Side-chain changes in a minibinder against an ISXO2-like transposase domain

The target is an ISXO2-like transposase domain-containing protein from Clytia hemisphaerica.

Target sequence: GGANFVVQIDESQFHHRQRGGRGRRAQAPVWVFGLADTQYTPAKGYMEIVNRRNRPTLTAVINRVLNPNSVIHSDEWRAYNRLRNFVPNCIQHDTVNHTYNFVDPLTGAHTQNIESYWNRFKLKLKAMKGVERANLQSYMNEFMWRDWYGLDQTFDNIINRINIDYPQA

Starting binder sequence: SLKPLEDINGEEMRKSNLKILKQDLKKFVKKAKKALRKKGISEKEIKKIVKDAMIYLVKKFGYDPKDVDYEKLL

Computed backbone of the complex, before any changes:
Amino acid sequence: GGANFVVQIDESQFHHRQRGGRGRRAQAPVWVFGLADTQYTPAKGYMEIVNRRNRPTLTAVINRVLNPNSVIHSDEWRAYNRLRNFVPNCIQHDTVNHTYNFVDPLTGAHTQNIESYWNRFKLKLKAMKGVERANLQSYMNEFMWRDWYGLDQTFDNIINRINIDYPQA
Amino acid sequence: SLKPLEDINGEEMRKSNLKILKQDLKKFVKKAKKALRKKGISEKEIKKIVKDAMIYLVKKFGYDPKDVDYEKLL
């Protein structure tokens, strides 16, 4: 619709801590597919581990999470070719070629919000010194939940109410 | 726009989010008890206040208060 609720989509590689810590070899990366809802500032998102980066896999995720009448912005990953044919809720799909542009000069398309979303989550993983692969989805779910609902602020508000209602003598 | 997080993947996401809420409630209980003890409030009254706060939080985040065992968290 006219509200232009843009959703940015992207894939990102995540590395994980190996159990046992024996290897000198690089750990196999884990691919995560993400969507950032840009009606919020900063954008709020959904993240899911994917085993493949092909069209059927990625469009299945999109079709589960996307509301009708959404605009999608993405890079030019080949799985996104003719995205509207496979995503009924997408009314417009624009891309940006990151070789030449941060923002597409003709359409204004960019993926800066999903990239910022990745950076926020990756900073949390870095502060935890990485996570085991088995726990990665659980940490993504926790990050999404806290980011969407603001649990820390609500708990702090109740603690502050306690301090007001029960002042020390 | 995206669907609300609770509507995505249905029951599995809802179970995962409830687990996260229970973990956060454990942290909240520790903080709330500490604050109330500093004010000289009895342990009996502390448990009552904290339980009522937890029930409020569970409702606020869209869950049935019956889905949480408050005595385990206190």

All structures and outcomes are computed rather than measured, with effects on binding inferred from models of each complex.

1. The model estimates that A35I boosts binding. In the binder's first helix, A35 only grazes the target's N163, whereas isoleucine reaches the target's helical I159. The larger, branched side chain probably helps by covering nonpolar surface that alanine leaves open. Among other small shifts, binder L25 and K31 settle against target F155 and I159, respectively. This mutant becomes the parent, the design to which the next change is made.

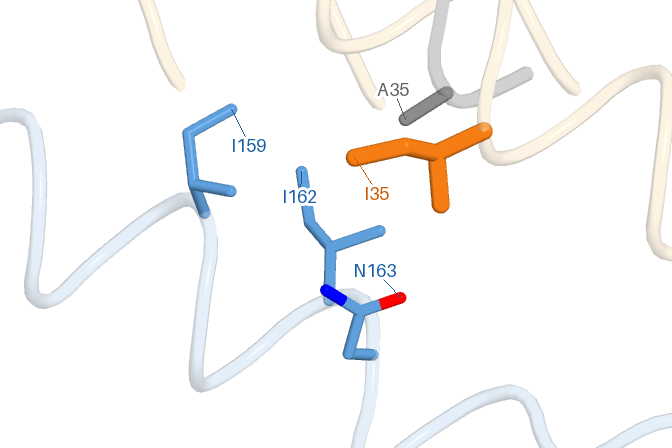
The A35I site with target I159, I162 and N163, showing the old side chain in gray, the new one in orange and target residues in blue. Here and below, any dashes link polar atoms that lie close in one sampled model; some don't hold up in repeat predictions, and the text doesn't count them.

2. I41Y is predicted to give a far better binder. In the loop between the binder's first two helices, I41 touches only the target's Y166. Tyrosine keeps that contact, extends to target P167 and A169, and hydrogen-bonds to the backbone of P167. A broad ring with a polar tip seems well suited to this terminal loop of the target, which offers both packing surface and free backbone groups. The change is carried forward.

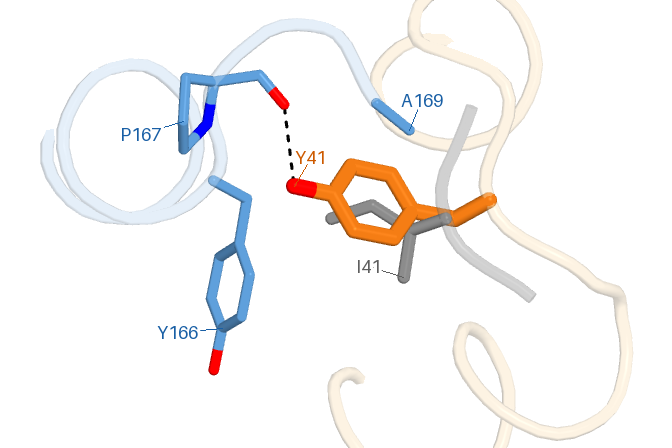
The I41Y site with target Y166, P167 and A169.

3. Bearing I49M, the binder is expected to hold the target far less strongly. Both side chains rest against target Y166 from the second helix, so the local contacts do not explain a loss of this size. Binder L57 does lose touch with target I158, which may mean that the longer methionine disturbs the seating of the helix. The parent keeps I49.

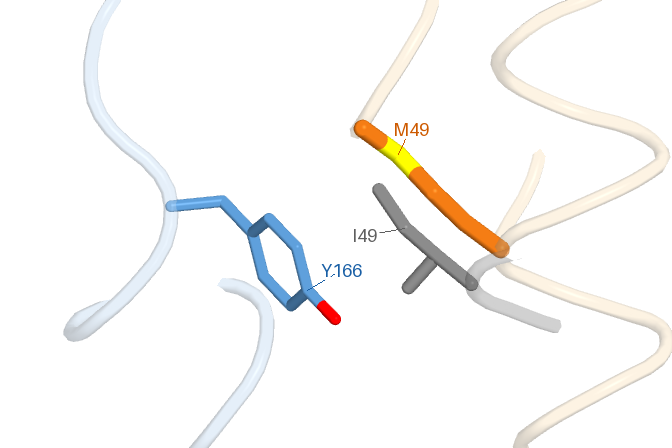
The I49M site with target Y166.

4. The modelled outcome of Y41L for engagement of the target is a large loss. Leucine still meets target Y166, but gives up the packing against P167 and A169 and the hydrogen bond to the P167 backbone. It thus resembles the earlier isoleucine, supporting the inference that this loop position needs tyrosine's reach, its hydroxyl, or both. Y41 stays.

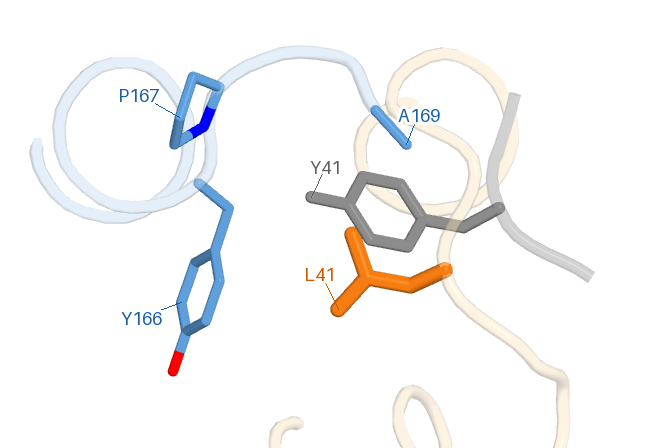
The Y41L site with target Y166, P167 and A169.

5. Following L5Y, the complex shows essentially unchanged predicted binding. L5, in the binder's N-terminal loop, lies against the target's helical M144, W145 and W148. Tyrosine retains these partners and adds target Y149, but the wider contact brings no evident benefit, perhaps because leucine already covers the useful part of this hydrophobic patch. The change is not adopted.

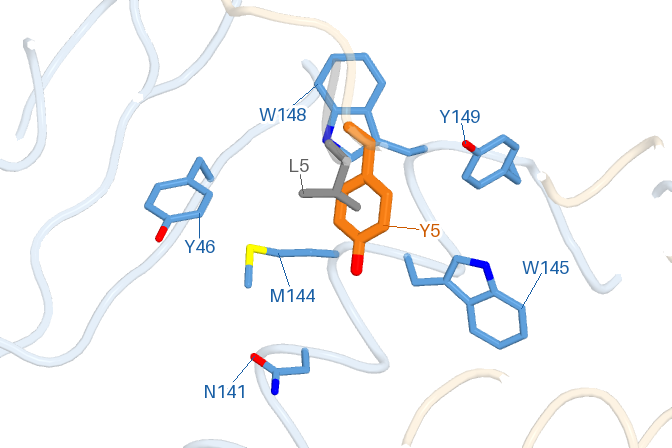
The L5Y site with target Y46, N141, M144, W145, W148 and Y149.

6. By the model's estimate, E6M leaves binding about where it was. The glutamate, also in the N-terminal loop, hydrogen-bonds to target Y149, while methionine lies against the same residue. Tyrosine can accommodate both polar and nonpolar partners, so one interaction may simply compensate for the other. The parent retains E6.

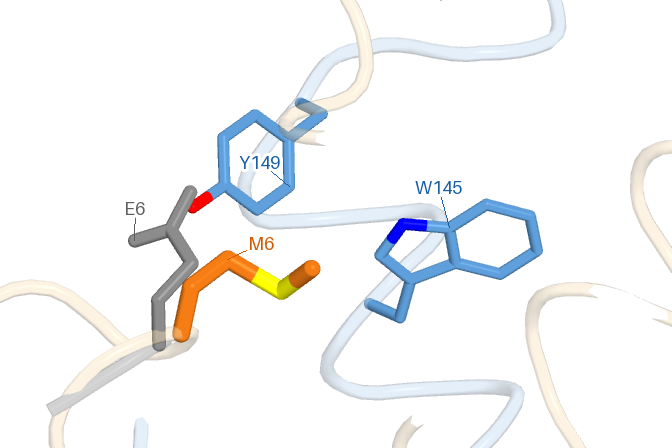
The E6M site with target W145 and Y149.

7. Q23R is probably a better binder, according to the prediction. Q23, in the first helix, has no lasting contact with the target. Arginine forms a salt bridge with target E142, although it also approaches the like charge of target R146, and elsewhere binder L5 comes to rest against target Y149. With attraction, repulsion and a distant adjustment arriving together, the contacts do not establish the source of the gain. This mutant becomes the parent.

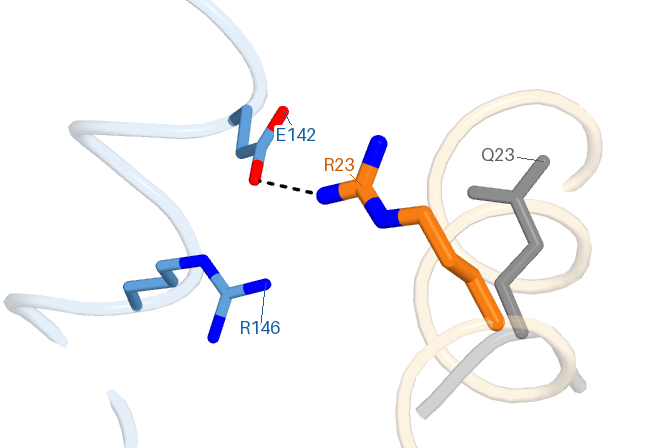
The Q23R site with target E142 and R146.

8. With K48E, the binder is computed to bind with much the same strength. Neither lysine nor glutamate makes a persistent contact with the target from this position in the second helix. Even a charge reversal is tolerated, presumably because the side chain lies outside the interface. The parent is unchanged.

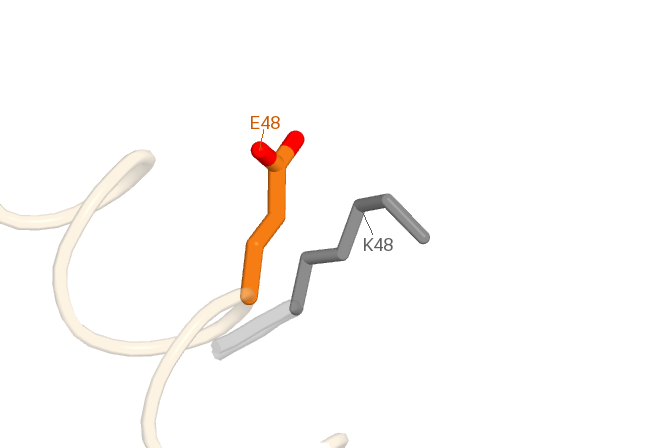
The K48E site, with no target residue near enough to be drawn.

9. The predicted effect of E6K on engagement is a loss. The glutamate's side-chain hydrogen bond to target Y149 gives way to one made by the binder's backbone, and binder L21 separates from target F155. Given that methionine is tolerated, the negative charge itself seems dispensable. Lysine may suffer because its side chain offers Y149 no replacement interaction, or because a positive charge is unwelcome here. E6 is kept.

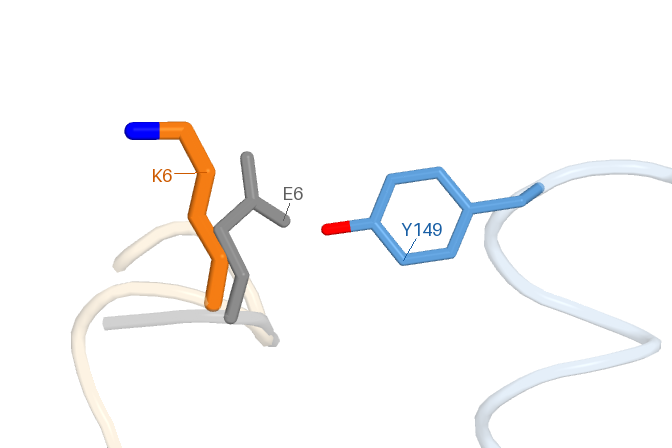
The E6K site with target Y149.

10. After I49P, the modelled complex binds about as well as before. Proline, like isoleucine, sits against target Y166. It often disrupts helices because it lacks a backbone amide hydrogen, yet no penalty is apparent here. Set beside I49M, this suggests that the position accepts compact side chains more readily than a long, flexible one. The parent still carries I49.

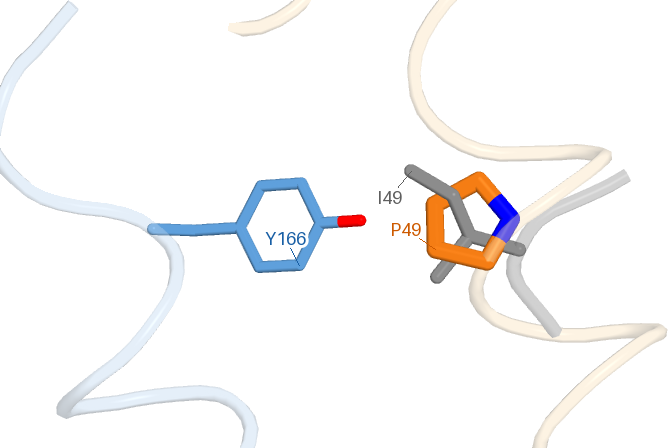
The I49P site with target Y166.

11. The model finds that R23H makes little difference to binding. Histidine has no stable target contact, so both the salt bridge to target E142 and the close approach to target R146 disappear. The lost attraction and the relieved repulsion may roughly cancel. In any case, the salt bridge appears dispensable and cannot by itself explain arginine's advantage over glutamine. R23 remains in the parent.

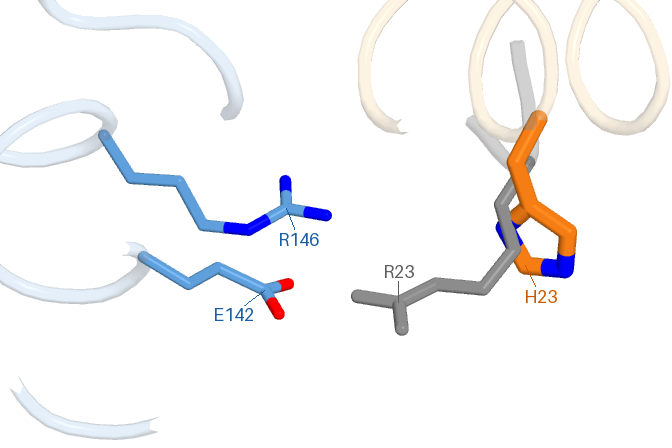
The R23H site with target E142 and R146.

12. S1I is expected to make a worse binder. At the binder's N terminus, either residue forms backbone hydrogen bonds with target N67 and S70, but only serine also bonds to N67 through its side chain. Isoleucine instead leans on target Q39 and N67. Placing a hydrocarbon against these polar residues is probably a poor exchange for the hydroxyl's bond, and S1 is retained.

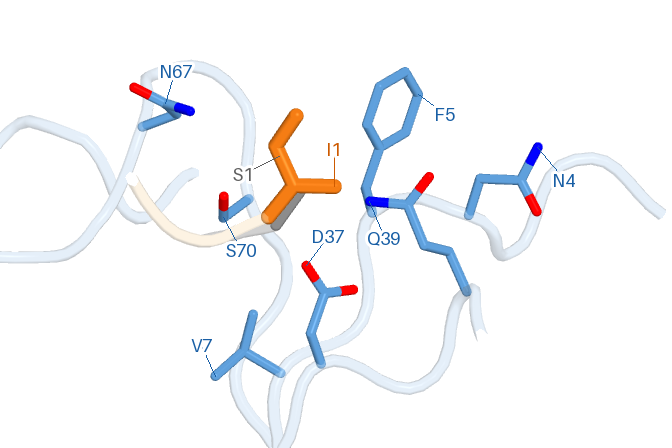
The S1I site with nearby target residues including Q39, N67 and S70.

13. Carrying K31N, the binder has about the same predicted affinity. K31, in the first helix, lies along target I159, presumably through the nonpolar stem of its side chain. The shorter asparagine scarcely reaches that residue, which suggests that this particular contact contributes little. The change is not taken up.

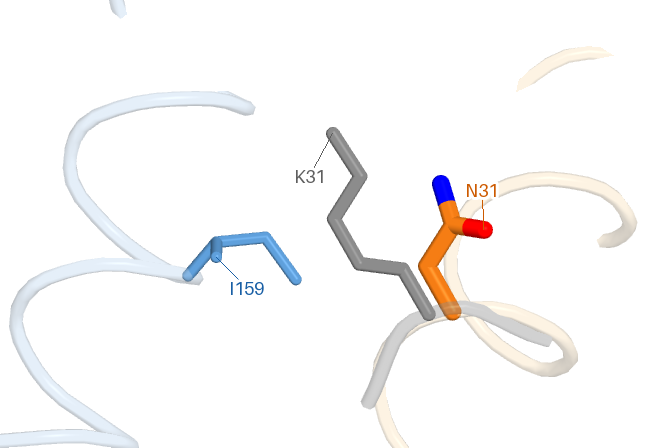
The K31N site with target I159.

14. For engagement of the target, the computed result of L2Y is a large loss. From the N-terminal loop, L2 nestles among the target's strand residues V7, L35, D37 and G45 and its helical V65 and W148. Tyrosine loses V7, while gaining contact with target K44 and Y46 and hydrogen bonds to the backbone from K44 to Y46. Its neighbors also lose packing: binder K3 against target R64 and L66, and binder L5 against target Y149. The ring is probably too bulky for the pocket and displaces the loop at a cost that the new bonds cannot repay. L2 stays.

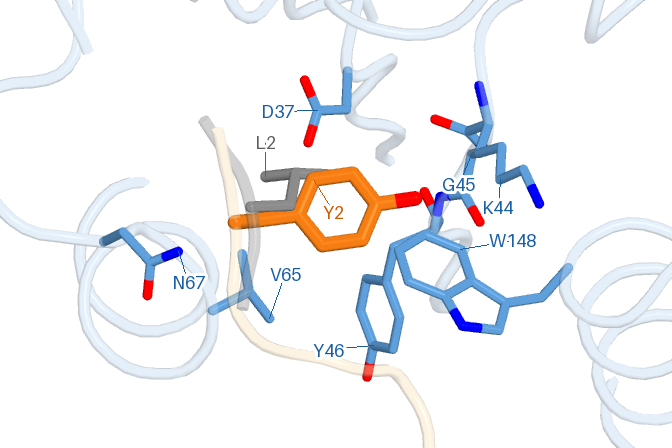
The L2Y site with target D37, K44, G45, Y46, V65, N67 and W148.

15. Following N17E, the complex shows impaired binding in the model. Asparagine and glutamate both lie against target W145 from the first helix, so the contacts offer no clear explanation. One possibility is that the site beside the indole ring is sensitive to the exact shape and polarity of its occupant. The parent keeps N17.

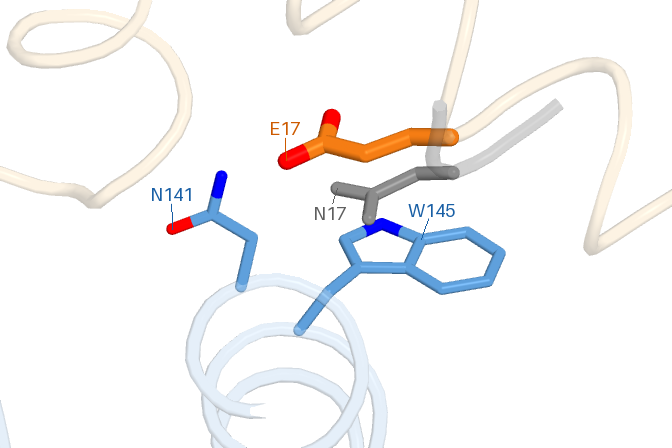
The N17E site with target N141 and W145.

16. Applied to the parent that now carries R23, L5Y is estimated to diminish binding. Here leucine already touches target Y149 as well as M144, W145 and W148, so tyrosine adds no partner. Meanwhile, binder L2 parts from target W148 and binder L21 from target F155. The contrast with the earlier neutral result suggests that the cost of extra bulk depends on the surrounding fit, although tyrosine helps in neither background. L5 is retained.

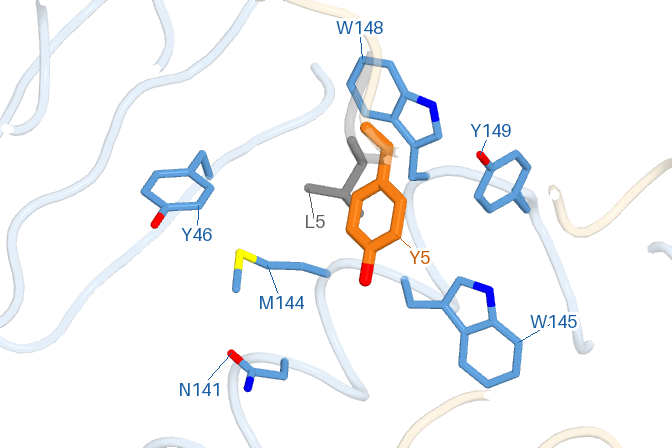
The L5Y site with target Y46, N141, M144, W145, W148 and Y149.

17. N17T is predicted to yield a poorer binder. Threonine preserves the contact with target W145, and binder Y63 now meets that tryptophan too, so the contacts again fail to account for the loss. Because a neutral, branched residue and a longer, charged one both fall short, charge alone is an unlikely cause, and asparagine's particular geometry may matter. N17 stays.

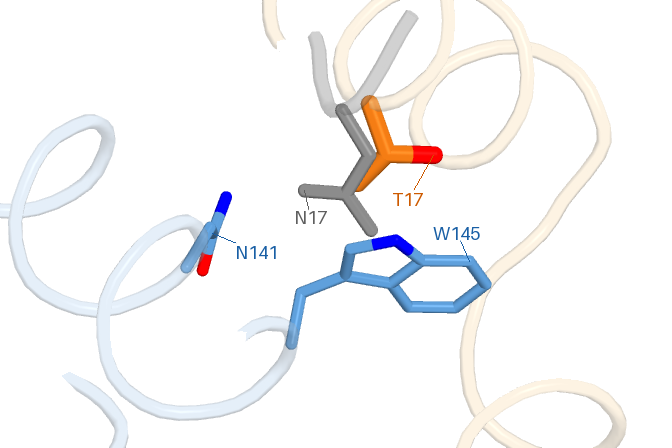
The N17T site with target N141 and W145.

18. Bearing K31M, the binder is modelled as binding with essentially unchanged strength. Methionine rests on target I159 as lysine does, but without the charge. Together with K31N, this marks the position as tolerant of charged, polar and nonpolar side chains. The parent keeps K31.

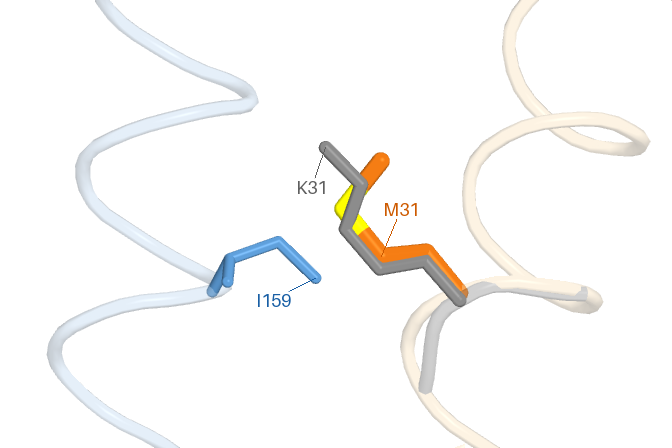
The K31M site with target I159.

The best design of the series is mutant 7, which combines A35I, I41Y and Q23R. It is predicted to bind far better than the starting design, and its interface is modelled with confidence.

Final binder sequence: SLKPLEDINGEEMRKSNLKILKRDLKKFVKKAKKILRKKGYSEKEIKKIVKDAMIYLVKKFGYDPKDVDYEKLL

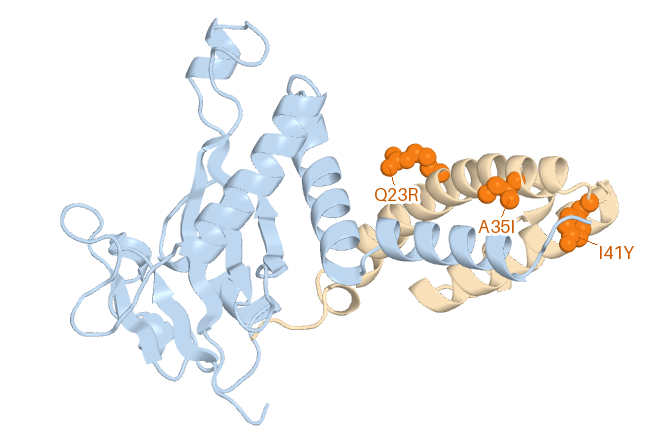
The whole final complex, with the target in pale blue, the binder in pale orange and the side chains that differ from the start as orange spheres.

Taken together, the predictions favor a binder that covers the target's hydrophobic helical surface and grips the regions on either side. In the binder's N-terminal loop, they favor a small hydrogen-bonding residue at position 1 for target N67, leucine at position 2 for the pocket around target V7, L35 and V65, and leucine at position 5 against target M144, W145, W148 and Y149. Position 6 can meet target Y149 with either glutamate or methionine.

Along the first helix, the models prefer asparagine at position 17 beside target W145, and isoleucine over alanine at position 35 against target I159. Arginine and histidine serve about equally at position 23. Binder L21, L25, F28, L36, L57 and F61 cover the patch formed by target F155, I158, I159 and I162, and binder D24 pairs with target R146, though no mutant tests these binder residues. At the target's terminal loop, the predictions strongly favor tyrosine at binder position 41, which both packs and bonds to the backbone, with a compact residue at position 49 beside target Y166.

Binder positions 31 and 48 appear permissive. The changes most strongly disfavored by the predictions are tyrosine at position 2, an aliphatic residue at 41 and methionine at 49. They also argue against isoleucine at position 1, lysine at 6, glutamate or threonine at 17 and, in the final background, tyrosine at 5.